Engineer: The target is a bacterial protein-tyrosine-phosphatase, with this sequence: MTQKLLFVCLGNICRSPAAENIMNHLIARAGISDRFICDSAGTGGWHVGAPPDRRMRAAAKERGLDFVGSARQFEAMDLREFDLILAMDRDNYRNILALDPQGKFAHKVKMMCDYCETYPDKEVPDPYYGGADGFNYVIDLLFDACRGLLKSLS

The starting design is a 77-residue minibinder: SRERRFYLAARASVAEAKAFTRRYATPEDAPQMLEALDEAERIIDRLYATRNYPMLYEFVYEMRKRVNKRQAEILAQ

Predicted starting complex, target first:
């Protein structure tokens, strides 16, 4: 049975496409790509259609990864369609649940950093208005969280 | 108009953030911070030009919040 995973941040150009691409990388290395479908979305709509942020792509390239994607807005139907929804921060979490006022799908929505194994962070920091070190930190943090997530789903 | 005044104020906010960045950000951080603010300015211009005022208001609200947080972090260093 294929599990559908959705990673969600604000703009869907930095944190959530990074998580999606990192998870796909780990799944491919583990030889289990047929067991998962990964996607990402944003709670804000102003980047719709855009590829991952140039600065995030540059940091990924330093690690031998080519981040790909096209930004899309998170929709209420995603709550039905996905088995697990990973919020990057508390604002993302709140905005996802706002589309489910009856709480029917609340059990699907988790914080990405709950899966961290070595990083102490409670949220994935927003790198967008910061400098170069922020993008590298987010990638390293998301590798840790994605490894923990994959372990929990195995 | 109300929309034009909001737009001009949003542009001014970006200009102020760029000035803050040039004055207080480290040389290592400043180029990428300015790149983000240049992009924010382009988004503001596009949303105003296409009359997408609800999204313009949402974007500027989120931009101010995120920029203010980053600036507070810089001043606390």

Analyst: Every structure and outcome here comes from prediction, and none from measurement.

Engineer: What does Q32E do to the starting binder?

Analyst: Computed binding goes down sharply. In the parent, Q32 on helix 2 rests against the target's R55, G131, A132 and F135, with backbone hydrogen bonds involving R55 and A132. The variant has no reliable predicted placement, so its contacts are unknown. Glutamate lacks the amide's hydrogen-bond donor, and its charge may suit this partly nonpolar patch poorly.

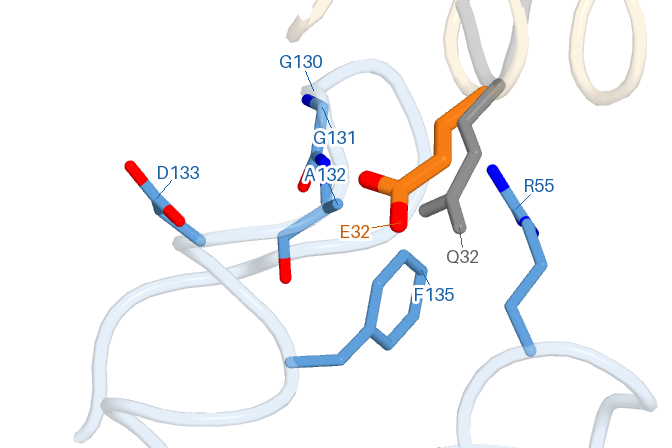
Q32E is laid onto the parent's pose near target R55, A132 and F135, with the old side chain gray, the new one orange and target residues blue. The close-ups each come from a single predicted structure, whose polar contacts are dashed; a bond that most other predictions lack is treated as absent in the text.

Engineer: What about A36Q, one turn along that helix?

Analyst: It is strongly disfavored by the calculation. The binder's alanine sits against the target's loop residues Y128 and Y129, and with glutamine no dependable complex emerges. A plausible reading is that a methyl group fits beside those tyrosines, while a longer, polar side chain crowds them.

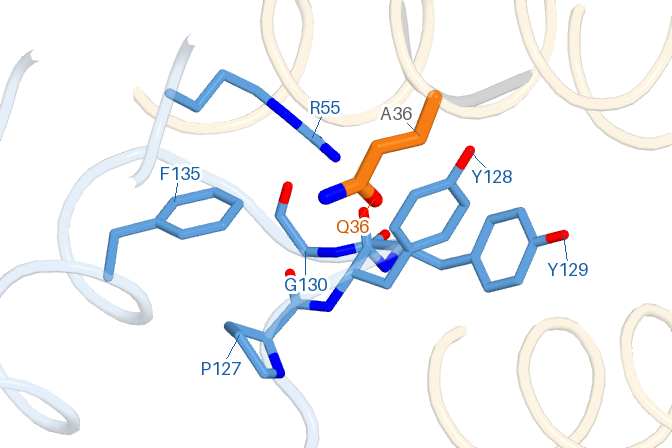
A36Q is overlaid on the parent's pose beside target Y128 and Y129.

Engineer: How does R66K fare on helix 3?

Analyst: It is computed to be highly unfavorable. The binder's R66 forms a salt bridge with target D126 and lies against target L10, Y128 and Y129. Lysine keeps the charge but lacks the flat guanidinium group, and the variant cannot be placed with confidence. Positive charge alone is evidently not enough in this parent.

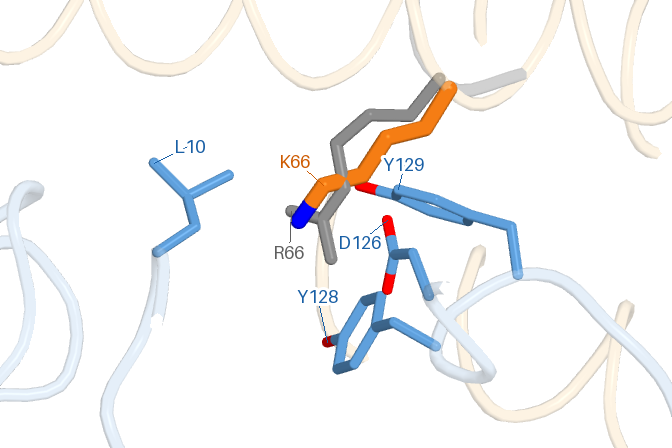
R66K is superimposed on the parent's pose among target L10, D126, Y128 and Y129.

Engineer: And F59V, on the same helix?

Analyst: Computed binding goes down a long way. The binder's F59 leans on W46, a tryptophan in a target loop, and with valine the binding mode becomes uncertain. A short, branched side chain probably cannot cover the indole as the phenyl ring does.

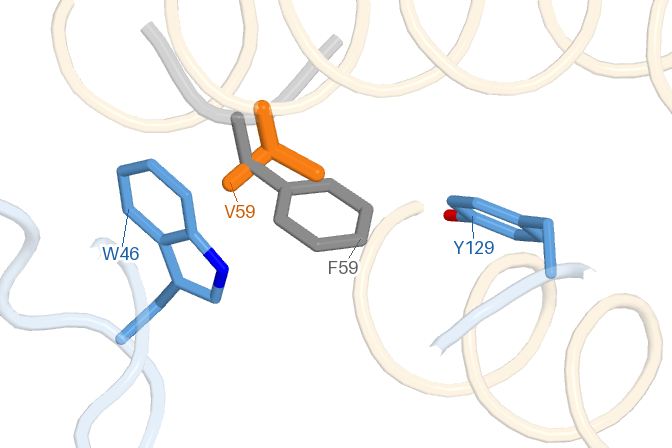
F59V is shown with target W46 and Y129.

Engineer: What happens next door, with E58V?

Analyst: Computed binding is about level, so the parent keeps E58. Glutamate and valine both touch target W46, which suggests that this contact does not depend on a negative charge.

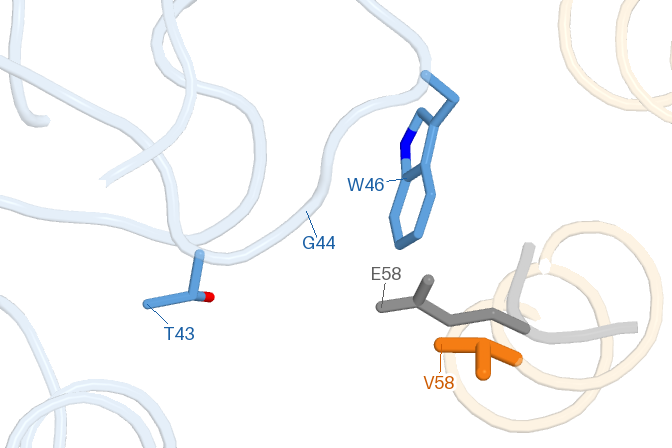
E58V appears beside target T43, G44 and W46.

Engineer: How does the pair E35A/R66K compare?

Analyst: The calculation heavily disfavors it. Alanine removes the helix 2 carboxylate that pairs with target R54 and lies against target R55, while lysine replaces the arginine that bridges to target D126. No trustworthy arrangement is predicted. Since R66K alone already causes a large drop, the effect of E35A cannot be separated out.

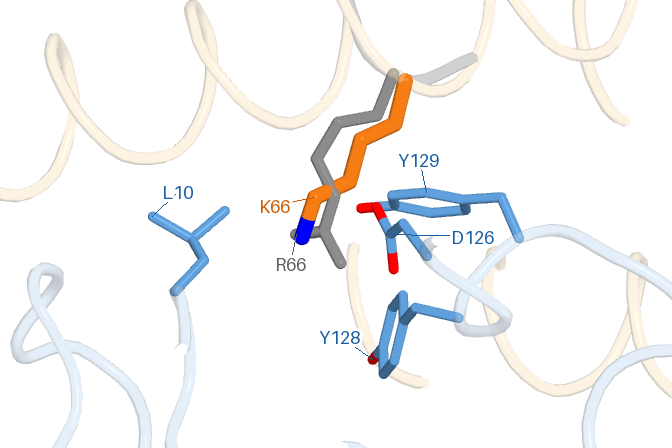
R66K, from E35A/R66K, is laid onto the parent's pose near target L10, D126, Y128 and Y129.

Engineer: What about L37M/R70M?

Analyst: This pair is computed to be very unfavorable. The binder's L37, on helix 2, presses against target Y129, whereas its R70, on helix 3, only grazes target Y129 and G130. The variant's position on the target is unresolved. Altered packing at the tyrosine or the lost charge could be responsible, but neither substitution appears alone.

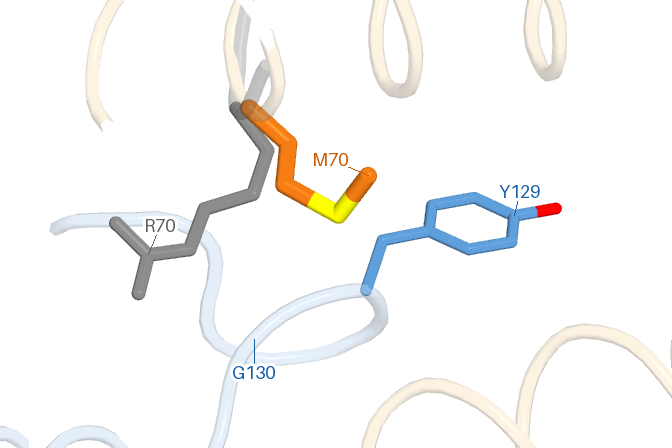
R70M, from L37M/R70M, is overlaid on the parent's pose by target Y129 and G130.

Engineer: And D29N, near the start of helix 2?

Analyst: Computed binding goes down steeply, and the starting design remains the parent. The binder's D29 touches target G131. Asparagine is nearly the same size but neutral, and it yields no convincing complex. The carboxylate seems to matter, though that contact does not explain why.

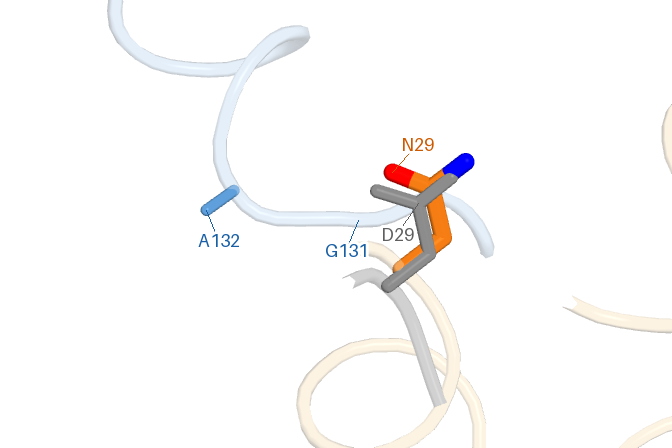
D29N is superimposed on the parent's pose next to target G131 and A132.

Engineer: What does Q32Y do?

Analyst: Computed binding goes up greatly, and this variant becomes the parent. Tyrosine keeps the backbone hydrogen bond with target R55 and the packing against target R55, G131, A132 and F135. It gives up glutamine's hydrogen bond to the backbone of target A132, but the binder's D29 now makes one. The binder's K65 also no longer sits close to the like-charged target R94. The broad, uncharged ring probably fills this patch better, although the shifts elsewhere may contribute.

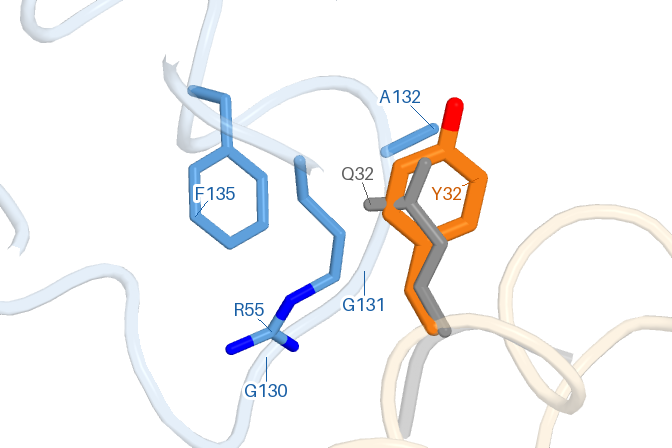
Q32Y is shown among target R55, G131, A132 and F135.

Engineer: With Y32 in place, how does R66E fare?

Analyst: It is strongly disfavored by the calculation, with no reliable bound arrangement. The arginine that pairs with target D126 becomes a carboxylate, so an attraction probably turns into a repulsion.

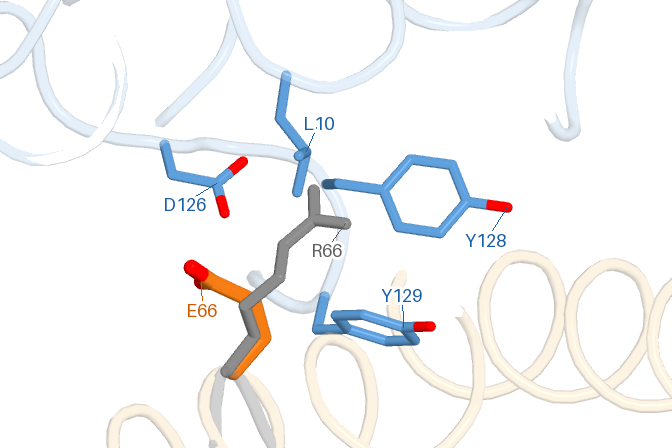
R66E is laid onto the parent's pose facing target L10, D126, Y128 and Y129.

Engineer: And K65R, just before it on helix 3?

Analyst: It is computed to be favorable, so the parent now carries Q32Y/K65R. Both lysine and arginine form a salt bridge with D91, on a target helix. Arginine's longer reach and broader charged group may give that pair better geometry, but the contacts themselves show no difference.

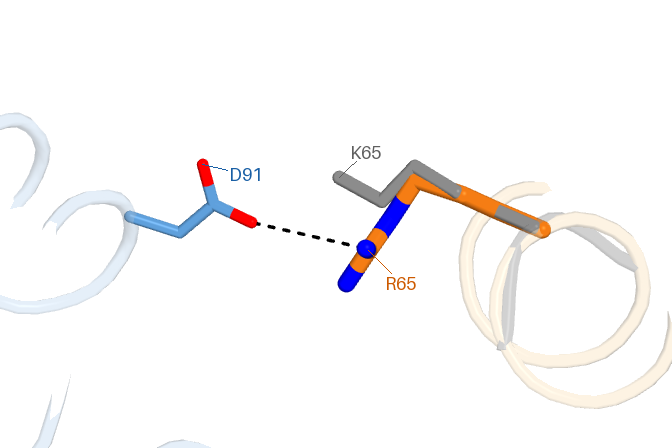
K65R appears opposite target D91.

Engineer: What about L47I on helix 2?

Analyst: The calculation is essentially indifferent, and L47 stays. Leucine has no consistent contact with the target, and isoleucine only brushes target W46. The position seems too peripheral for this change of shape to count.

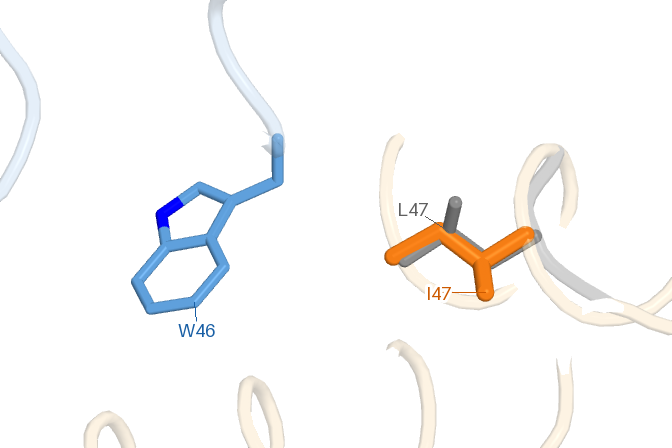
L47I is shown with target W46.

Engineer: How does M63F compare on helix 3?

Analyst: Computed binding hardly moves, so the parent retains M63. Methionine and phenylalanine both lie against target Y129. There appears to be room for a ring, but no clear benefit from one.

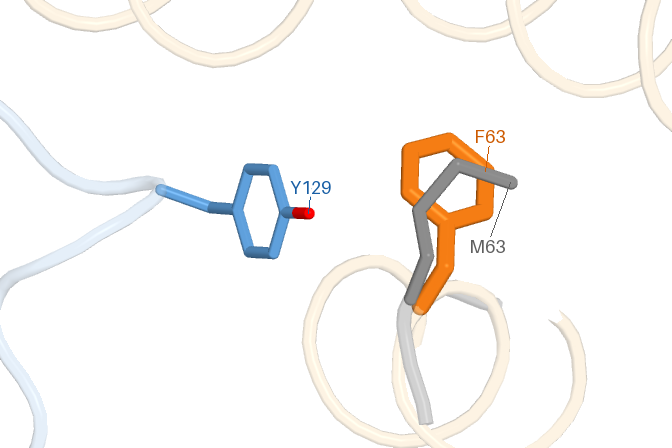
M63F is shown beside target Y129.

Engineer: What happens with Y32S?

Analyst: Computed binding goes down. Serine keeps the backbone hydrogen bond with target R55 and the contact with target G131, and adds hydrogen bonds to R55 and the backbone of target G130. The binder's A40 also comes against target Y129. However, the packing against target A132 and F135 disappears, as does the bond from binder D29 to A132. The new polar contacts apparently do not repay the loss of the ring's coverage.

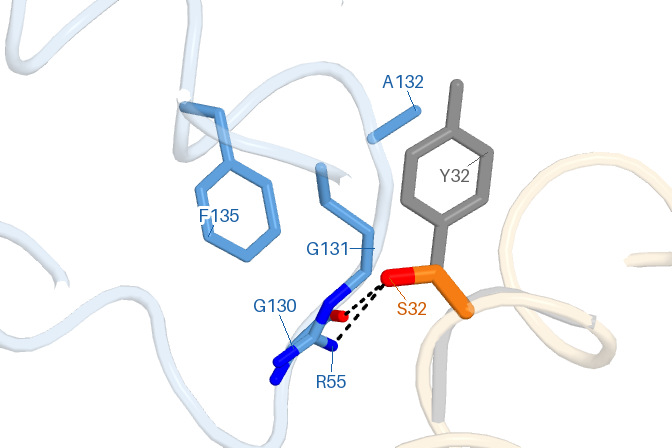
Y32S appears among target R55, G130, G131, A132 and F135.

Engineer: And the pair Y24H/R66Q?

Analyst: It is computed to be roughly neutral and is not carried forward. Position 24, on binder helix 1, makes no lasting target contact with either side chain. Glutamine at 66 still touches target Y129, but loses the salt bridge to target D126 and the packing against target L10 and Y128. That bridge is therefore dispensable in this variant. The contacts do not explain why glutamine is tolerated when lysine is not, and the comparison is imperfect, because this variant also carries H24, Y32 and R65.

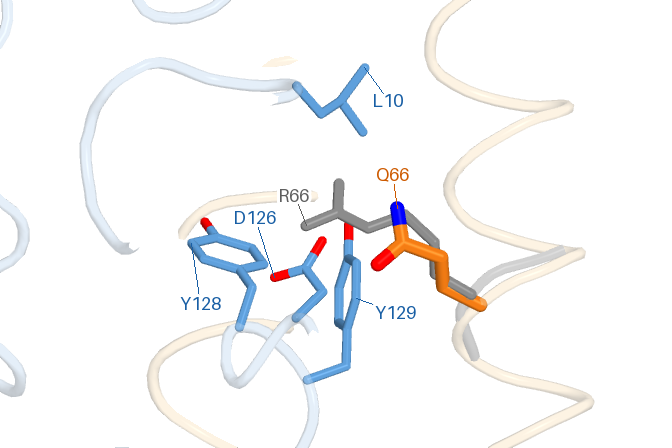
R66Q, from Y24H/R66Q, is shown with target L10, D126, Y128 and Y129.

Engineer: What does M63L do?

Analyst: Computed binding goes down markedly. Leucine still meets target Y129, but the hydrogen bond from binder D29 to the backbone of target A132 is lost. Since methionine and phenylalanine both serve here, hydrophobicity is not the whole requirement. Leucine's forked, nonplanar end may shift how the binder sits against the loop.

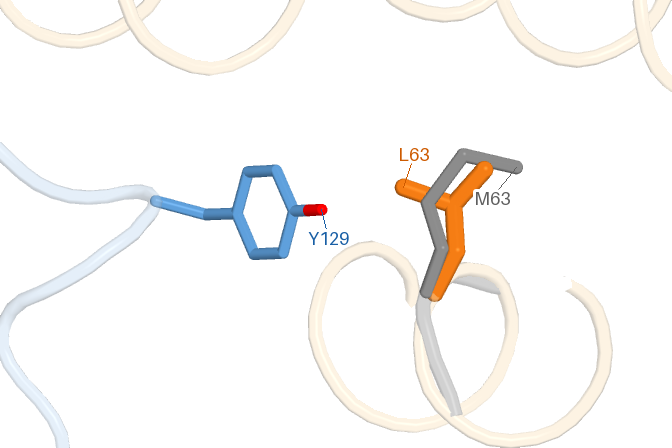
M63L appears next to target Y129.

Engineer: How about Y32N?

Analyst: The calculation disfavors it by a wide margin. Asparagine retains the backbone hydrogen bond with target R55 and touches target R55 and G131, but no longer reaches target A132 or F135. Binder D29 loses its bond to A132 as well. These losses resemble serine's, without serine's added hydrogen bonds, which may be why the drop is larger.

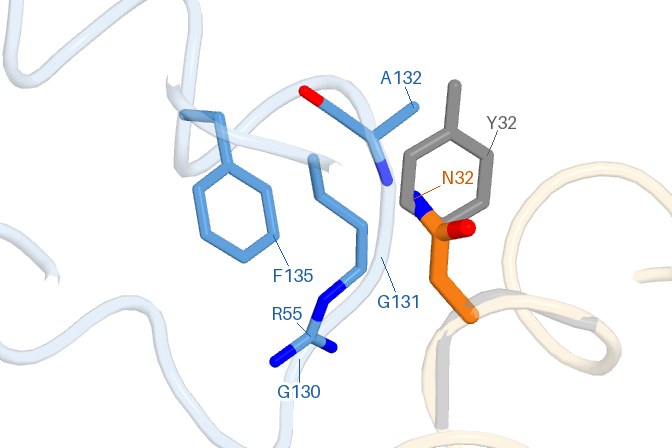
Y32N is shown among target R55, G131, A132 and F135.

Engineer: What about E28R/E62H?

Analyst: Computed binding goes up, and both substitutions are kept. In the loop before binder helix 2, E28 sits near the like-charged target D133. Arginine replaces that pairing with a salt bridge and also touches target A132. On helix 3, histidine at 62 contacts target L10 and W46, as glutamate does, and its ring may suit those nonpolar neighbors better. The charge reversal is the more visible change, but neither substitution can be credited alone.

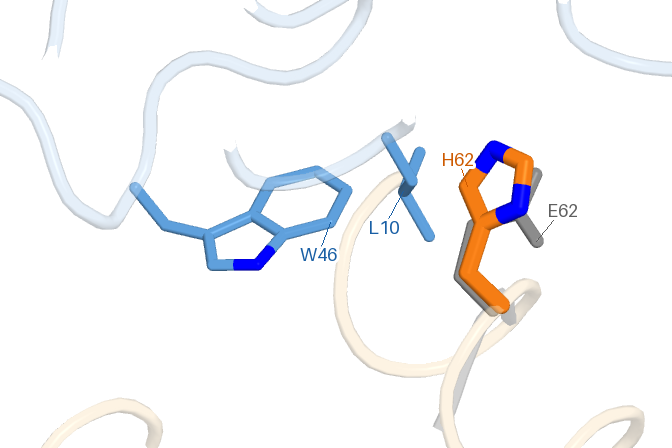
E62H, from E28R/E62H, is shown beside target L10 and W46.

Engineer: Which design ranks highest overall?

Analyst: The one carrying E28R/Q32Y/E62H/K65R. Its computed binding is far above that of the start, and its interface is predicted with confidence.

Its sequence is: SRERRFYLAARASVAEAKAFTRRYATPRDAPYMLEALDEAERIIDRLYATRNYPMLYEFVYHMRRRVNKRQAEILAQ

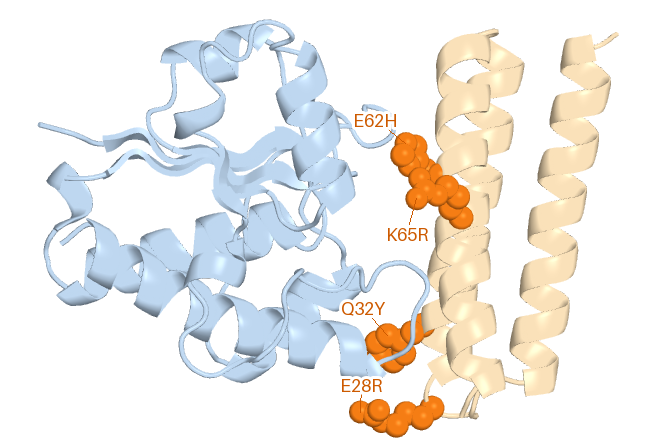
The whole final complex has the target in pale blue and the binder in pale orange, with side chains that differ from the start as orange spheres.

Engineer: What does this target want from a binder?

Analyst: The predictions favor two helices that cover the target's W46 and the loop around its Y129. The clearest gain is tyrosine at binder position 32, spanning target R55, G131, A132 and F135, where glutamine, glutamate, serine and asparagine all rank lower. Nearby, aspartate is preferred to asparagine at binder position 29. Against target Y129, the calculation favors a small alanine at binder position 36 and methionine or phenylalanine at 63, while binder L37 and R70 are supported only as a pair. Against target W46, it favors the aromatic binder F59, with some freedom at 58 and 47.

Around that core, the top design meets target charges with opposite ones: binder R65 with D91, R66 with D126, R28 with D133 and E35 with R54. Arginine at 65 is favored by itself, R28 only together with H62, and E35 is never varied alone. At 66, glutamine is tolerated in one combination, while lysine and glutamate are best avoided. The predictions also argue against glutamine at 36, valine at 59 and leucine at 63, so even a substitution that keeps charge or hydrophobicity can carry a large computed cost.